Mutating a minibinder against the dehydratase FabZ

Target, 3-hydroxyacyl-(acyl-carrier-protein) dehydratase FabZ: MNRDEIMEILPHRGNMLLLDSAFLDPDGTAHGTYLARGDEWFFDGHFPGNPVMPGVVQCEIIAQASCTLFANELAGRTAYYAGIDKVRFRKMVRPGDRLEVKAKELRRKLNVVVVQGEARVNGDVCASGEFSFILA

Starting minibinder, 82 residues: HYDYRIKLRGEILDKDSGYLVMSLHLNLPELDFEAVIVADNDGAVLRVDDGEEVTVEEFDSEEEAFARMLKAAVRAEFRAFN

The site on FabZ combines strands (Tyr80 to Asp85, Ile134), helical segments (Trp41, Phe42, Gly55 to Glu60) and loops bearing His12, Met16, His46, Phe47, Pro54 and Phe89. The binder lays its first strand alongside the target's Ala82 to Ile84, while its helix runs from the target's His12 to Phe47.

All structures and effects on binding described here are computed, not measured. Each variant is built from and compared with the best design so far, called the reference, which changes only when a variant improves on it.

1. F78N alters a binder helix residue, Phe78, that rests against the target's His46 and Phe47. The mutation is likely a wash for predicted binding. Asn78 keeps His46 but gives up Phe47, as does the binder's Asn82. Since a small polar group serves about as well as the ring, this contact with Phe47 probably contributes little.

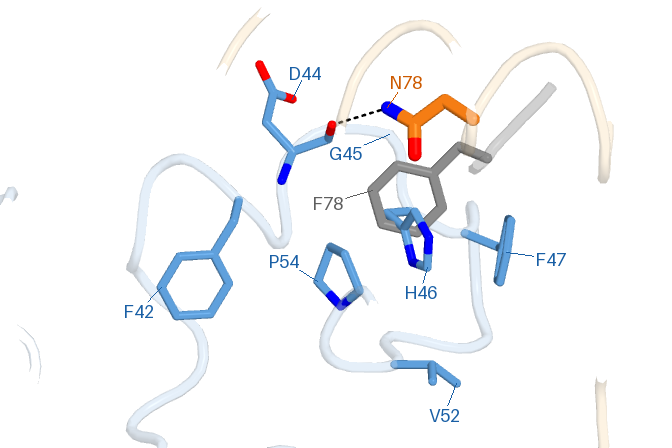
F78N near the target's His46 and Phe47, with the old side chain in gray, the new one in orange and target residues in blue. Here and below, any dashes link polar atoms that lie close in one sampled model; a bond that most other predictions lack is treated as absent in the text.

2. F78M replaces the same ring, beside the target's His46 and Phe47, with a flexible nonpolar chain. Modelled in complex with the target, the variant seems no different as a binder. Met78 lies against Gly45 and His46. The side chains tried here all reach His46, and the position appears to tolerate quite different chemistry.

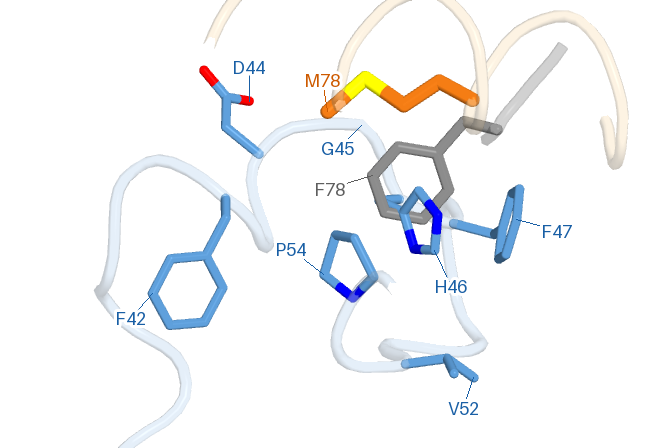
F78M with the target's Gly45, His46 and Phe47.

3. L8V and V74T change the binder's strand and helix together. Leu8 packs against the target's Tyr81, Gly83 and Ile84, and Val74 against Trp41, Phe42 and Pro54. The pair is predicted to reduce affinity sharply. Val8 keeps its backbone hydrogen bond to Ile84 but loses Gly83, while Thr74 leaves Trp41 and Phe42 and touches His46 and Pro54. The binder's Lys7 loses its salt bridge to the target's Asp85, and its Tyr2 gains a hydrogen bond to the target's Gln58. Both the shorter strand residue and the hydroxyl in a hydrophobic patch could be costly.

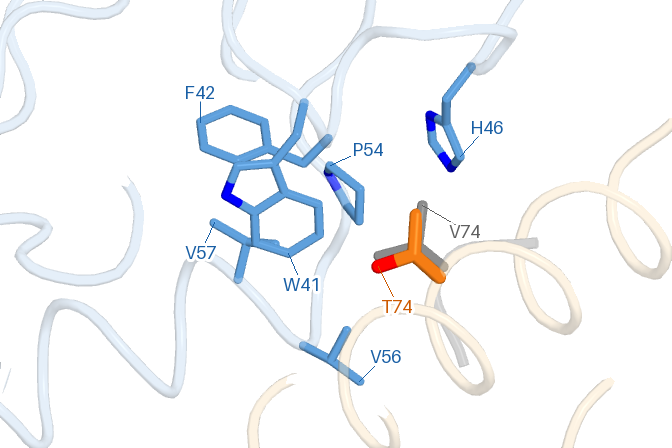
V74T among the target's Trp41, Phe42, His46 and Pro54.

4. L70I and K71F alter neighbors on the binder's helix. Leu70 touches the target's Met16, Trp41 and Val56, and Lys71 lies against Trp41. Next to the reference, this variant is predicted to bind worse. Ile70 no longer reaches Val56, and Phe71 finds no partner beyond Trp41. Isoleucine branches close to the backbone and may fill this space less well, though the two mutations cannot be separated.

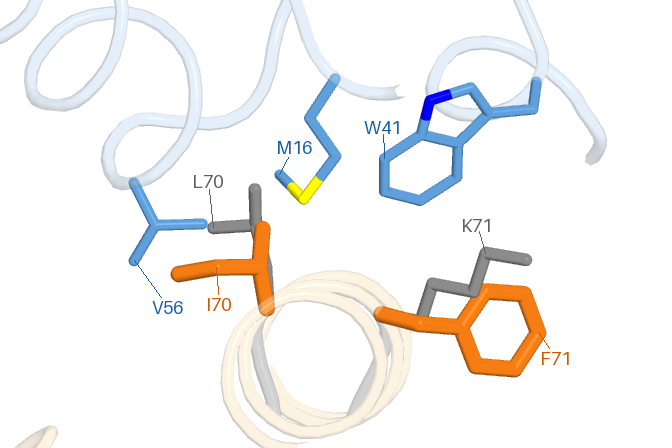
L70I and K71F with the target's Met16, Trp41 and Val56.

5. M22L changes a residue on the binder's second strand that leans on the target's Tyr81. It likely makes no difference to predicted binding. The shorter Leu22 only grazes the ring, which suggests that the methionine contact is dispensable.

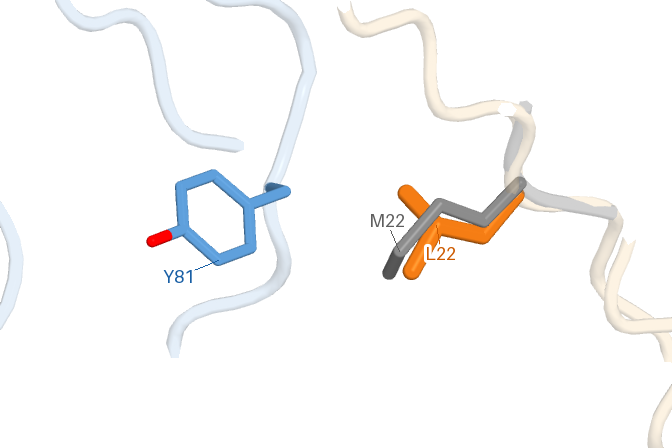
M22L beside the target's Tyr81.

6. L8I swaps the binder's Leu8, which meets the target's Tyr81, Gly83 and Ile84, for its isomer. The modelled variant appears to be a weaker binder. Ile8 retains the backbone hydrogen bond but, like Val8, loses Gly83, and the salt bridge from the binder's Lys7 to the target's Asp85 again disappears. A new contact between the binder's Glu62 and the target's Tyr80 does not compensate. With size unchanged, shape is the likely cause: leucine branches farther from the backbone, which may let it lie over the glycine.

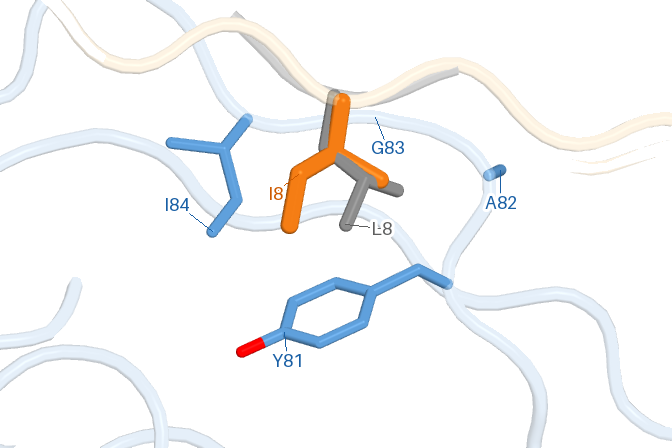
L8I against the target's Tyr81, Gly83 and Ile84.

7. E63R reverses the charge of the binder's Glu63, a helix residue that touches the target's His12. The mutation is predicted to be neutral for affinity. Arg63 rests on Pro11 instead, and a few packing contacts shift elsewhere. This edge of the site seems to have no strong preference for either charge.

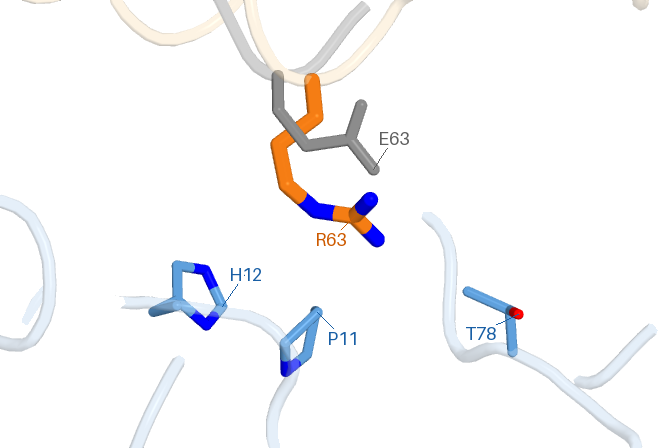
E63R near the target's Pro11 and His12.

8. K7I and N82Y replace the binder's Lys7, which forms the salt bridge to the target's Asp85, and its terminal Asn82, which touches Phe47. The variant is expected to bind about as well as the reference. Ile7 merely brushes Ile84 and Asp85, Tyr82 stays on Phe47, and the binder's Glu77 adds a hydrogen bond to the backbone of the target's Val56. Either the salt bridge is worth little or the other changes offset its loss.

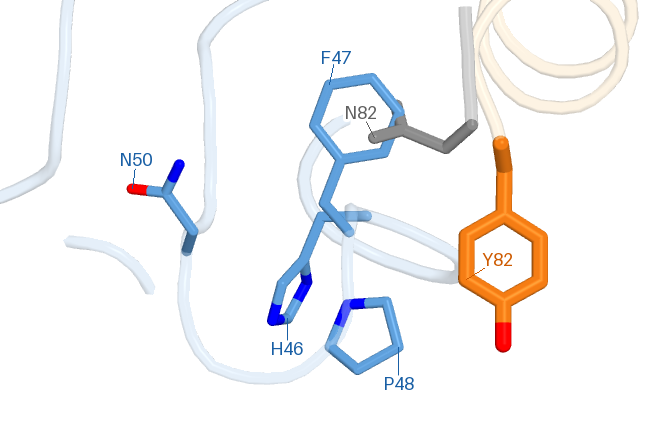
N82Y with the target's His46, Phe47 and Pro48.

9. I6T puts a hydroxyl group on the binder's first strand, where Ile6 packs against the target's Val56 and Phe89. It is likely a major setback for predicted binding. The variant cannot be placed on the target with confidence, so its contacts are unknown. Threonine keeps the branching of isoleucine but is smaller and polar, suggesting that this spot needs nonpolar bulk.

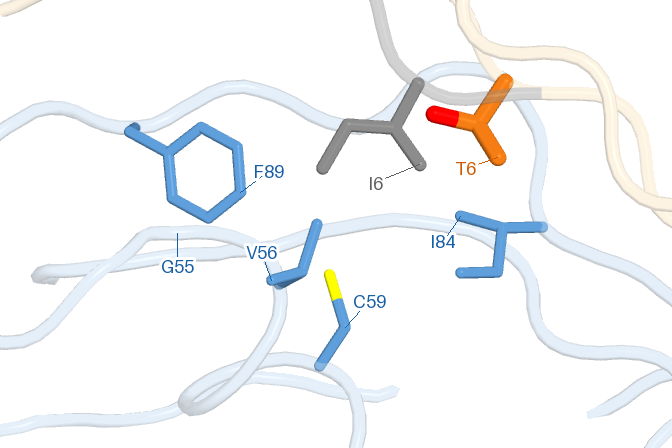
I6T with the target's Val56, Cys59, Ile84 and Phe89.

10. L8I returns together with R75E. The binder's Leu8 sits against the target's Tyr81, Gly83 and Ile84, whereas Arg75 on its helix makes no lasting contact. In the modelled complex, the variant is seemingly a weaker binder. The Gly83 contact and the Lys7 salt bridge are lost, as with L8I alone, and Glu75 also stays clear of the target. The strand mutation is probably enough to explain the result.

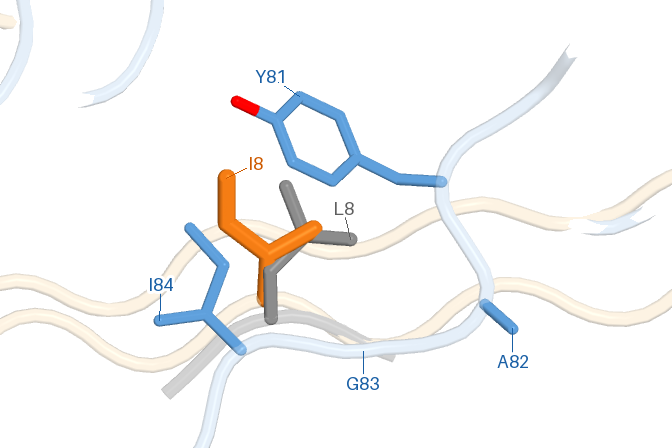
L8I beside the target's strand from Tyr81 to Ile84.

11. R9E and F66Y alter the binder's Arg9, which pairs with the target's Asp85, and its Phe66, which packs against Glu60 and Tyr81. Their combined effect on affinity is predicted to be neutral. Glu9 loses the salt bridge and only skims Ala82, while Tyr66 keeps the ring's packing and adds a hydrogen bond to Glu60. A loss and a gain may cancel, or both may be small.

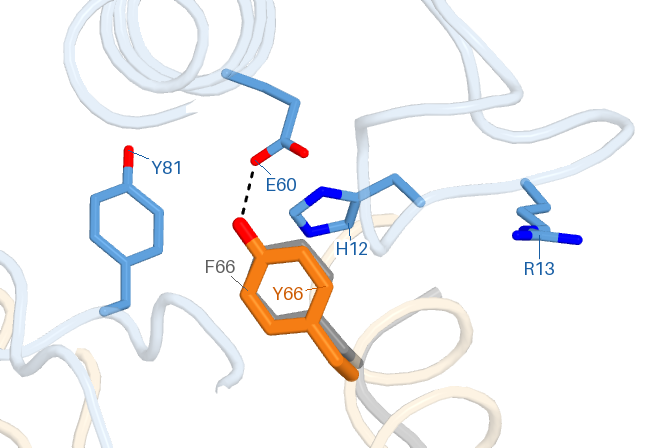
F66Y with the target's Glu60 and Tyr81.

12. Y2R changes a residue in the binder's N-terminal loop, Tyr2, that has no stable contact with the target. Compared with the reference, the variant is predicted to bind better, and it becomes the new reference. Arg2 lies lightly along the target's Val52, Met53, Pro54 and Gly55. A long, flexible side chain may suit this stretch better than a ring, but such faint contacts do not explain the gain.

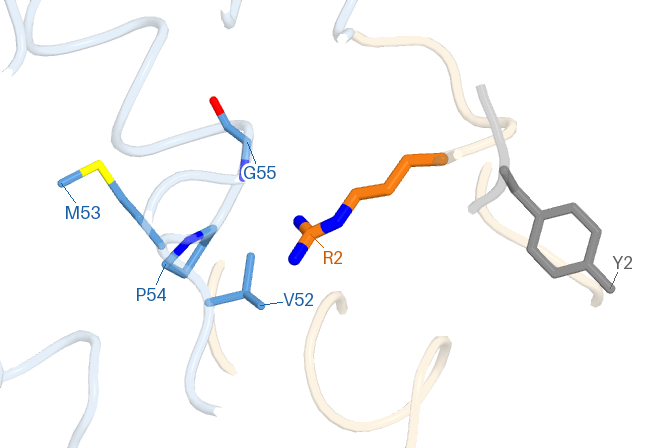
Y2R alongside the target's Val52, Met53, Pro54 and Gly55.

13. L70P and N82E replace the binder's Leu70, set against the target's Met16, Trp41 and Val56, and Asn82, which has no persistent contact in the current reference. The pair is likely a severe setback for predicted binding, and no reliable arrangement of the complex emerges. Proline is the more plausible cause, although it is not tested alone: it lacks the backbone NH that a helix needs and removes much of the leucine's reach.

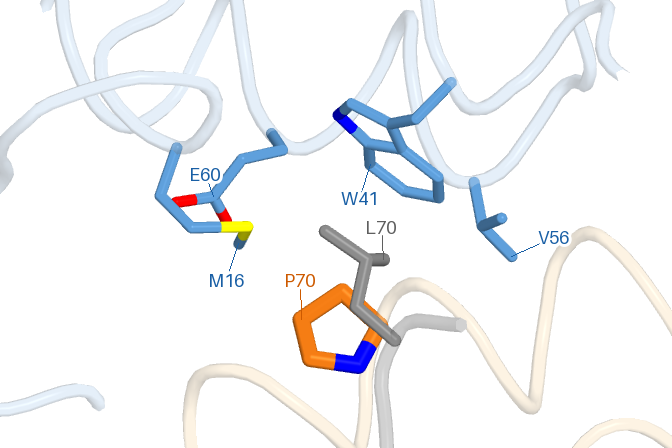
L70P, overlaid on the reference's pose, with the target's Met16, Trp41, Val56 and Glu60.

14. R2V and K7H remove two positive side chains from the binder. Arg2 skims the target's Val52 to Gly55, and Lys7 pairs with Asp85. The variant is modelled as a weaker binder. Val2 just brushes Phe89, and His7 sits loosely by Ile84 and Asp85 without a salt bridge. Variant 8 tolerated the loss of Lys7, so removing Arg2 may matter more, though neither mutation is isolated here.

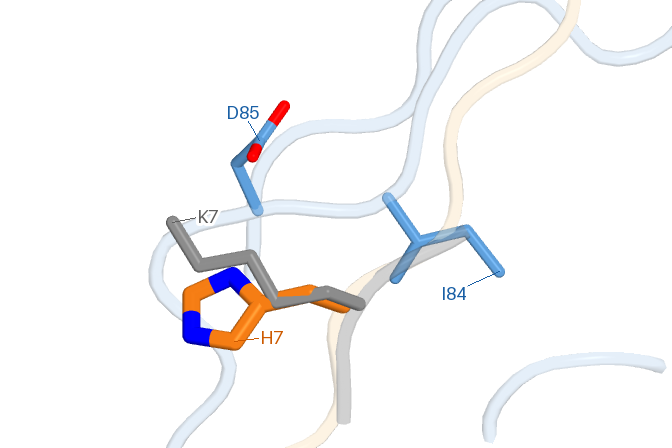
K7H near the target's Ile84 and Asp85.

15. H1Y changes the binder's first residue, His1, which does not settle against the target. The mutation is predicted to reduce affinity. Yet Tyr1 forms a backbone hydrogen bond with the target's Phe89 and packs along Phe89, Arg90, Lys91 and Met92. The binder's Tyr4 loses its hydrogen bond to the target's Val56, so the loop may be pulled out of position, but the contacts offer no clear explanation. A larger interface need not be a better one.

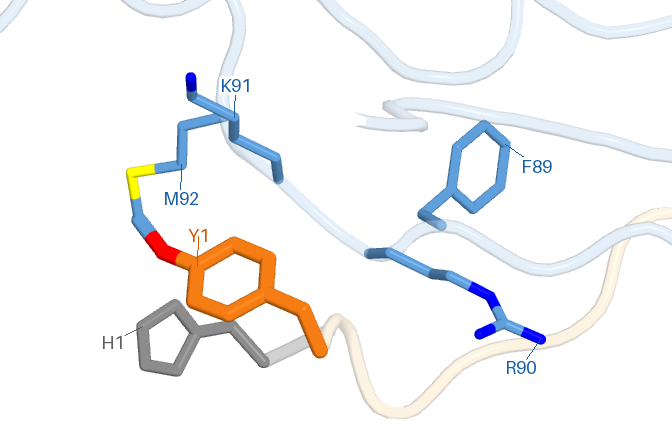
H1Y with the target's Phe89, Arg90, Lys91 and Met92.

16. E77S shortens the binder's Glu77, a helix residue that packs against the target's Pro54 and hydrogen-bonds to the backbone of Gly55. Relative to the reference, the variant is expected to bind worse. Ser77 makes no lasting contact. A carboxylate is a good acceptor for backbone NH groups at the start of a helix, where Gly55 sits, and serine is probably too short to take its place.

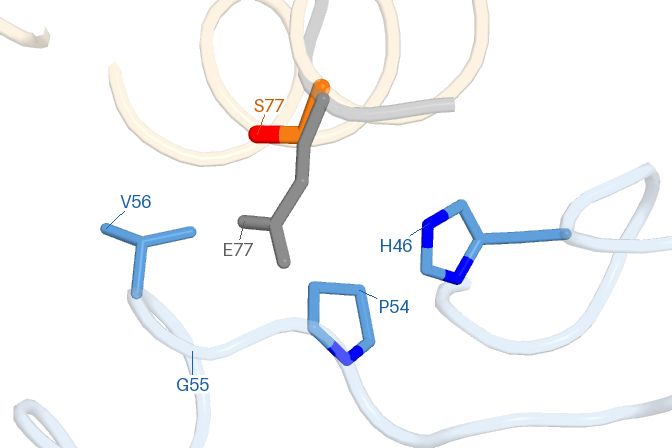
E77S near the target's Pro54, Gly55 and Val56.

17. I6A and L20F alter both of the binder's interface strands. Ile6 contacts the target's Val56 and Phe89, and Leu20 contacts Tyr80. Together they are likely a large setback for predicted binding. Phe20 still rests on Tyr80, but Ala6 loses its former partners and hardly reaches Ile84, and the Lys7 salt bridge is gone. L20F is not tested alone, but the similar outcome of I6T points to lost hydrophobic bulk at position 6.

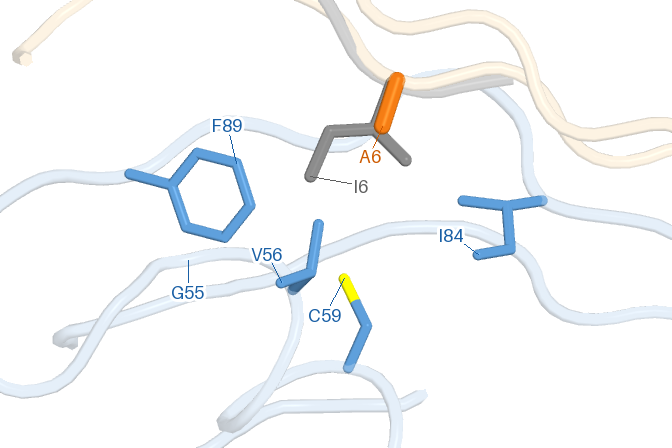
I6A among the target's Val56, Ile84 and Phe89.

18. Y4M and L70F remove one ring from the binder and add another. Tyr4 packs against the target's Gly55 and Phe89 and hydrogen-bonds to the backbone of Val56, while Leu70 touches Met16, Trp41 and Val56. The modelled variant appears to be a stronger binder, and both mutations are kept. Phe70 holds the leucine's partners and extends to Val57 and Glu60. Met4 retains only Phe89, and the binder's Ile6 moves off Val56 to add the target's Cys59, Ile84 and Val87. The larger ring may fill its hollow better, and the slimmer Met4 may let Ile6 settle deeper, but neither mutation can be credited alone.

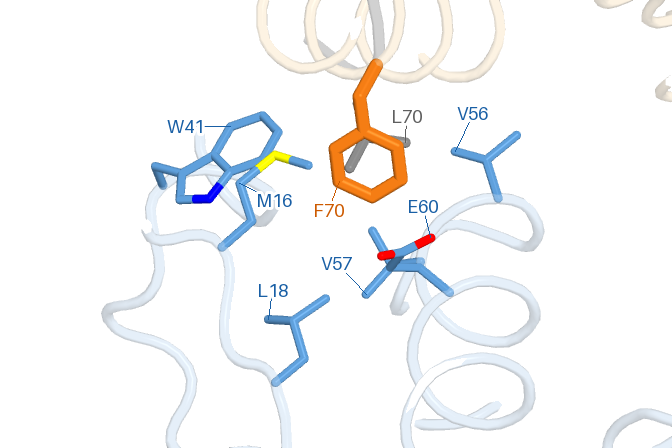
L70F among the target's Met16, Trp41, Val56, Val57 and Glu60.

The best design overall carries Y2R, Y4M and L70F. It is predicted to bind far better than the starting design, and its interface is modelled with confidence.

Final sequence: HRDMRIKLRGEILDKDSGYLVMSLHLNLPELDFEAVIVADNDGAVLRVDDGEEVTVEEFDSEEEAFARMFKAAVRAEFRAFN

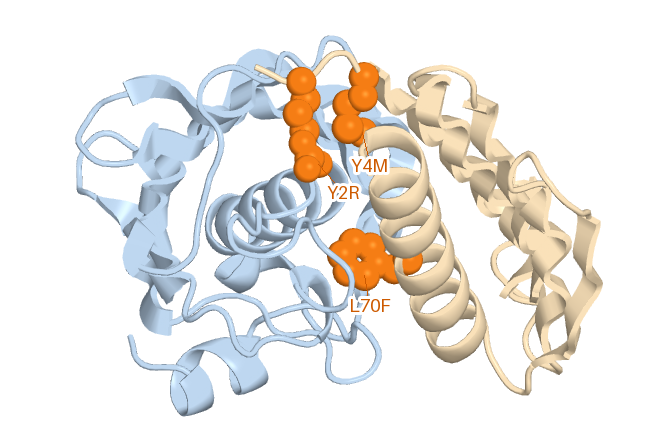
The final complex, with the target in pale blue, the binder in pale orange and the side chains that differ from the start as orange spheres.

The predictions favor a binder that pairs a strand with the target's Ala82 to Ile84 and anchors it with well-fitted hydrophobic side chains. Binder position 6 favors a bulky nonpolar residue such as isoleucine, next to the target's Cys59, Ile84, Val87 and Phe89. Position 8 favors leucine, lying over the target's Tyr81 and Gly83.

On the binder's helix, the predictions favor a glutamate at position 77 that can reach the backbone of the target's Gly55 and Val56. With less certainty, because they were changed only in pairs, they favor phenylalanine at 70 between the target's Met16, Trp41 and Val56, accompanied by methionine at 4, and a nonpolar residue at 74 against Trp41 and Phe42. Arginine is preferred at binder position 2, for reasons the contacts leave unclear. Binder positions 22, 63 and 78 appear tolerant, and either salt bridge to the target's Asp85 can be given up in some combinations.

The changes to avoid, on these predictions, are a small or polar residue at binder position 6, branching near the backbone at 8, a short side chain at 77, tyrosine at 1 and, most likely, proline in the helix.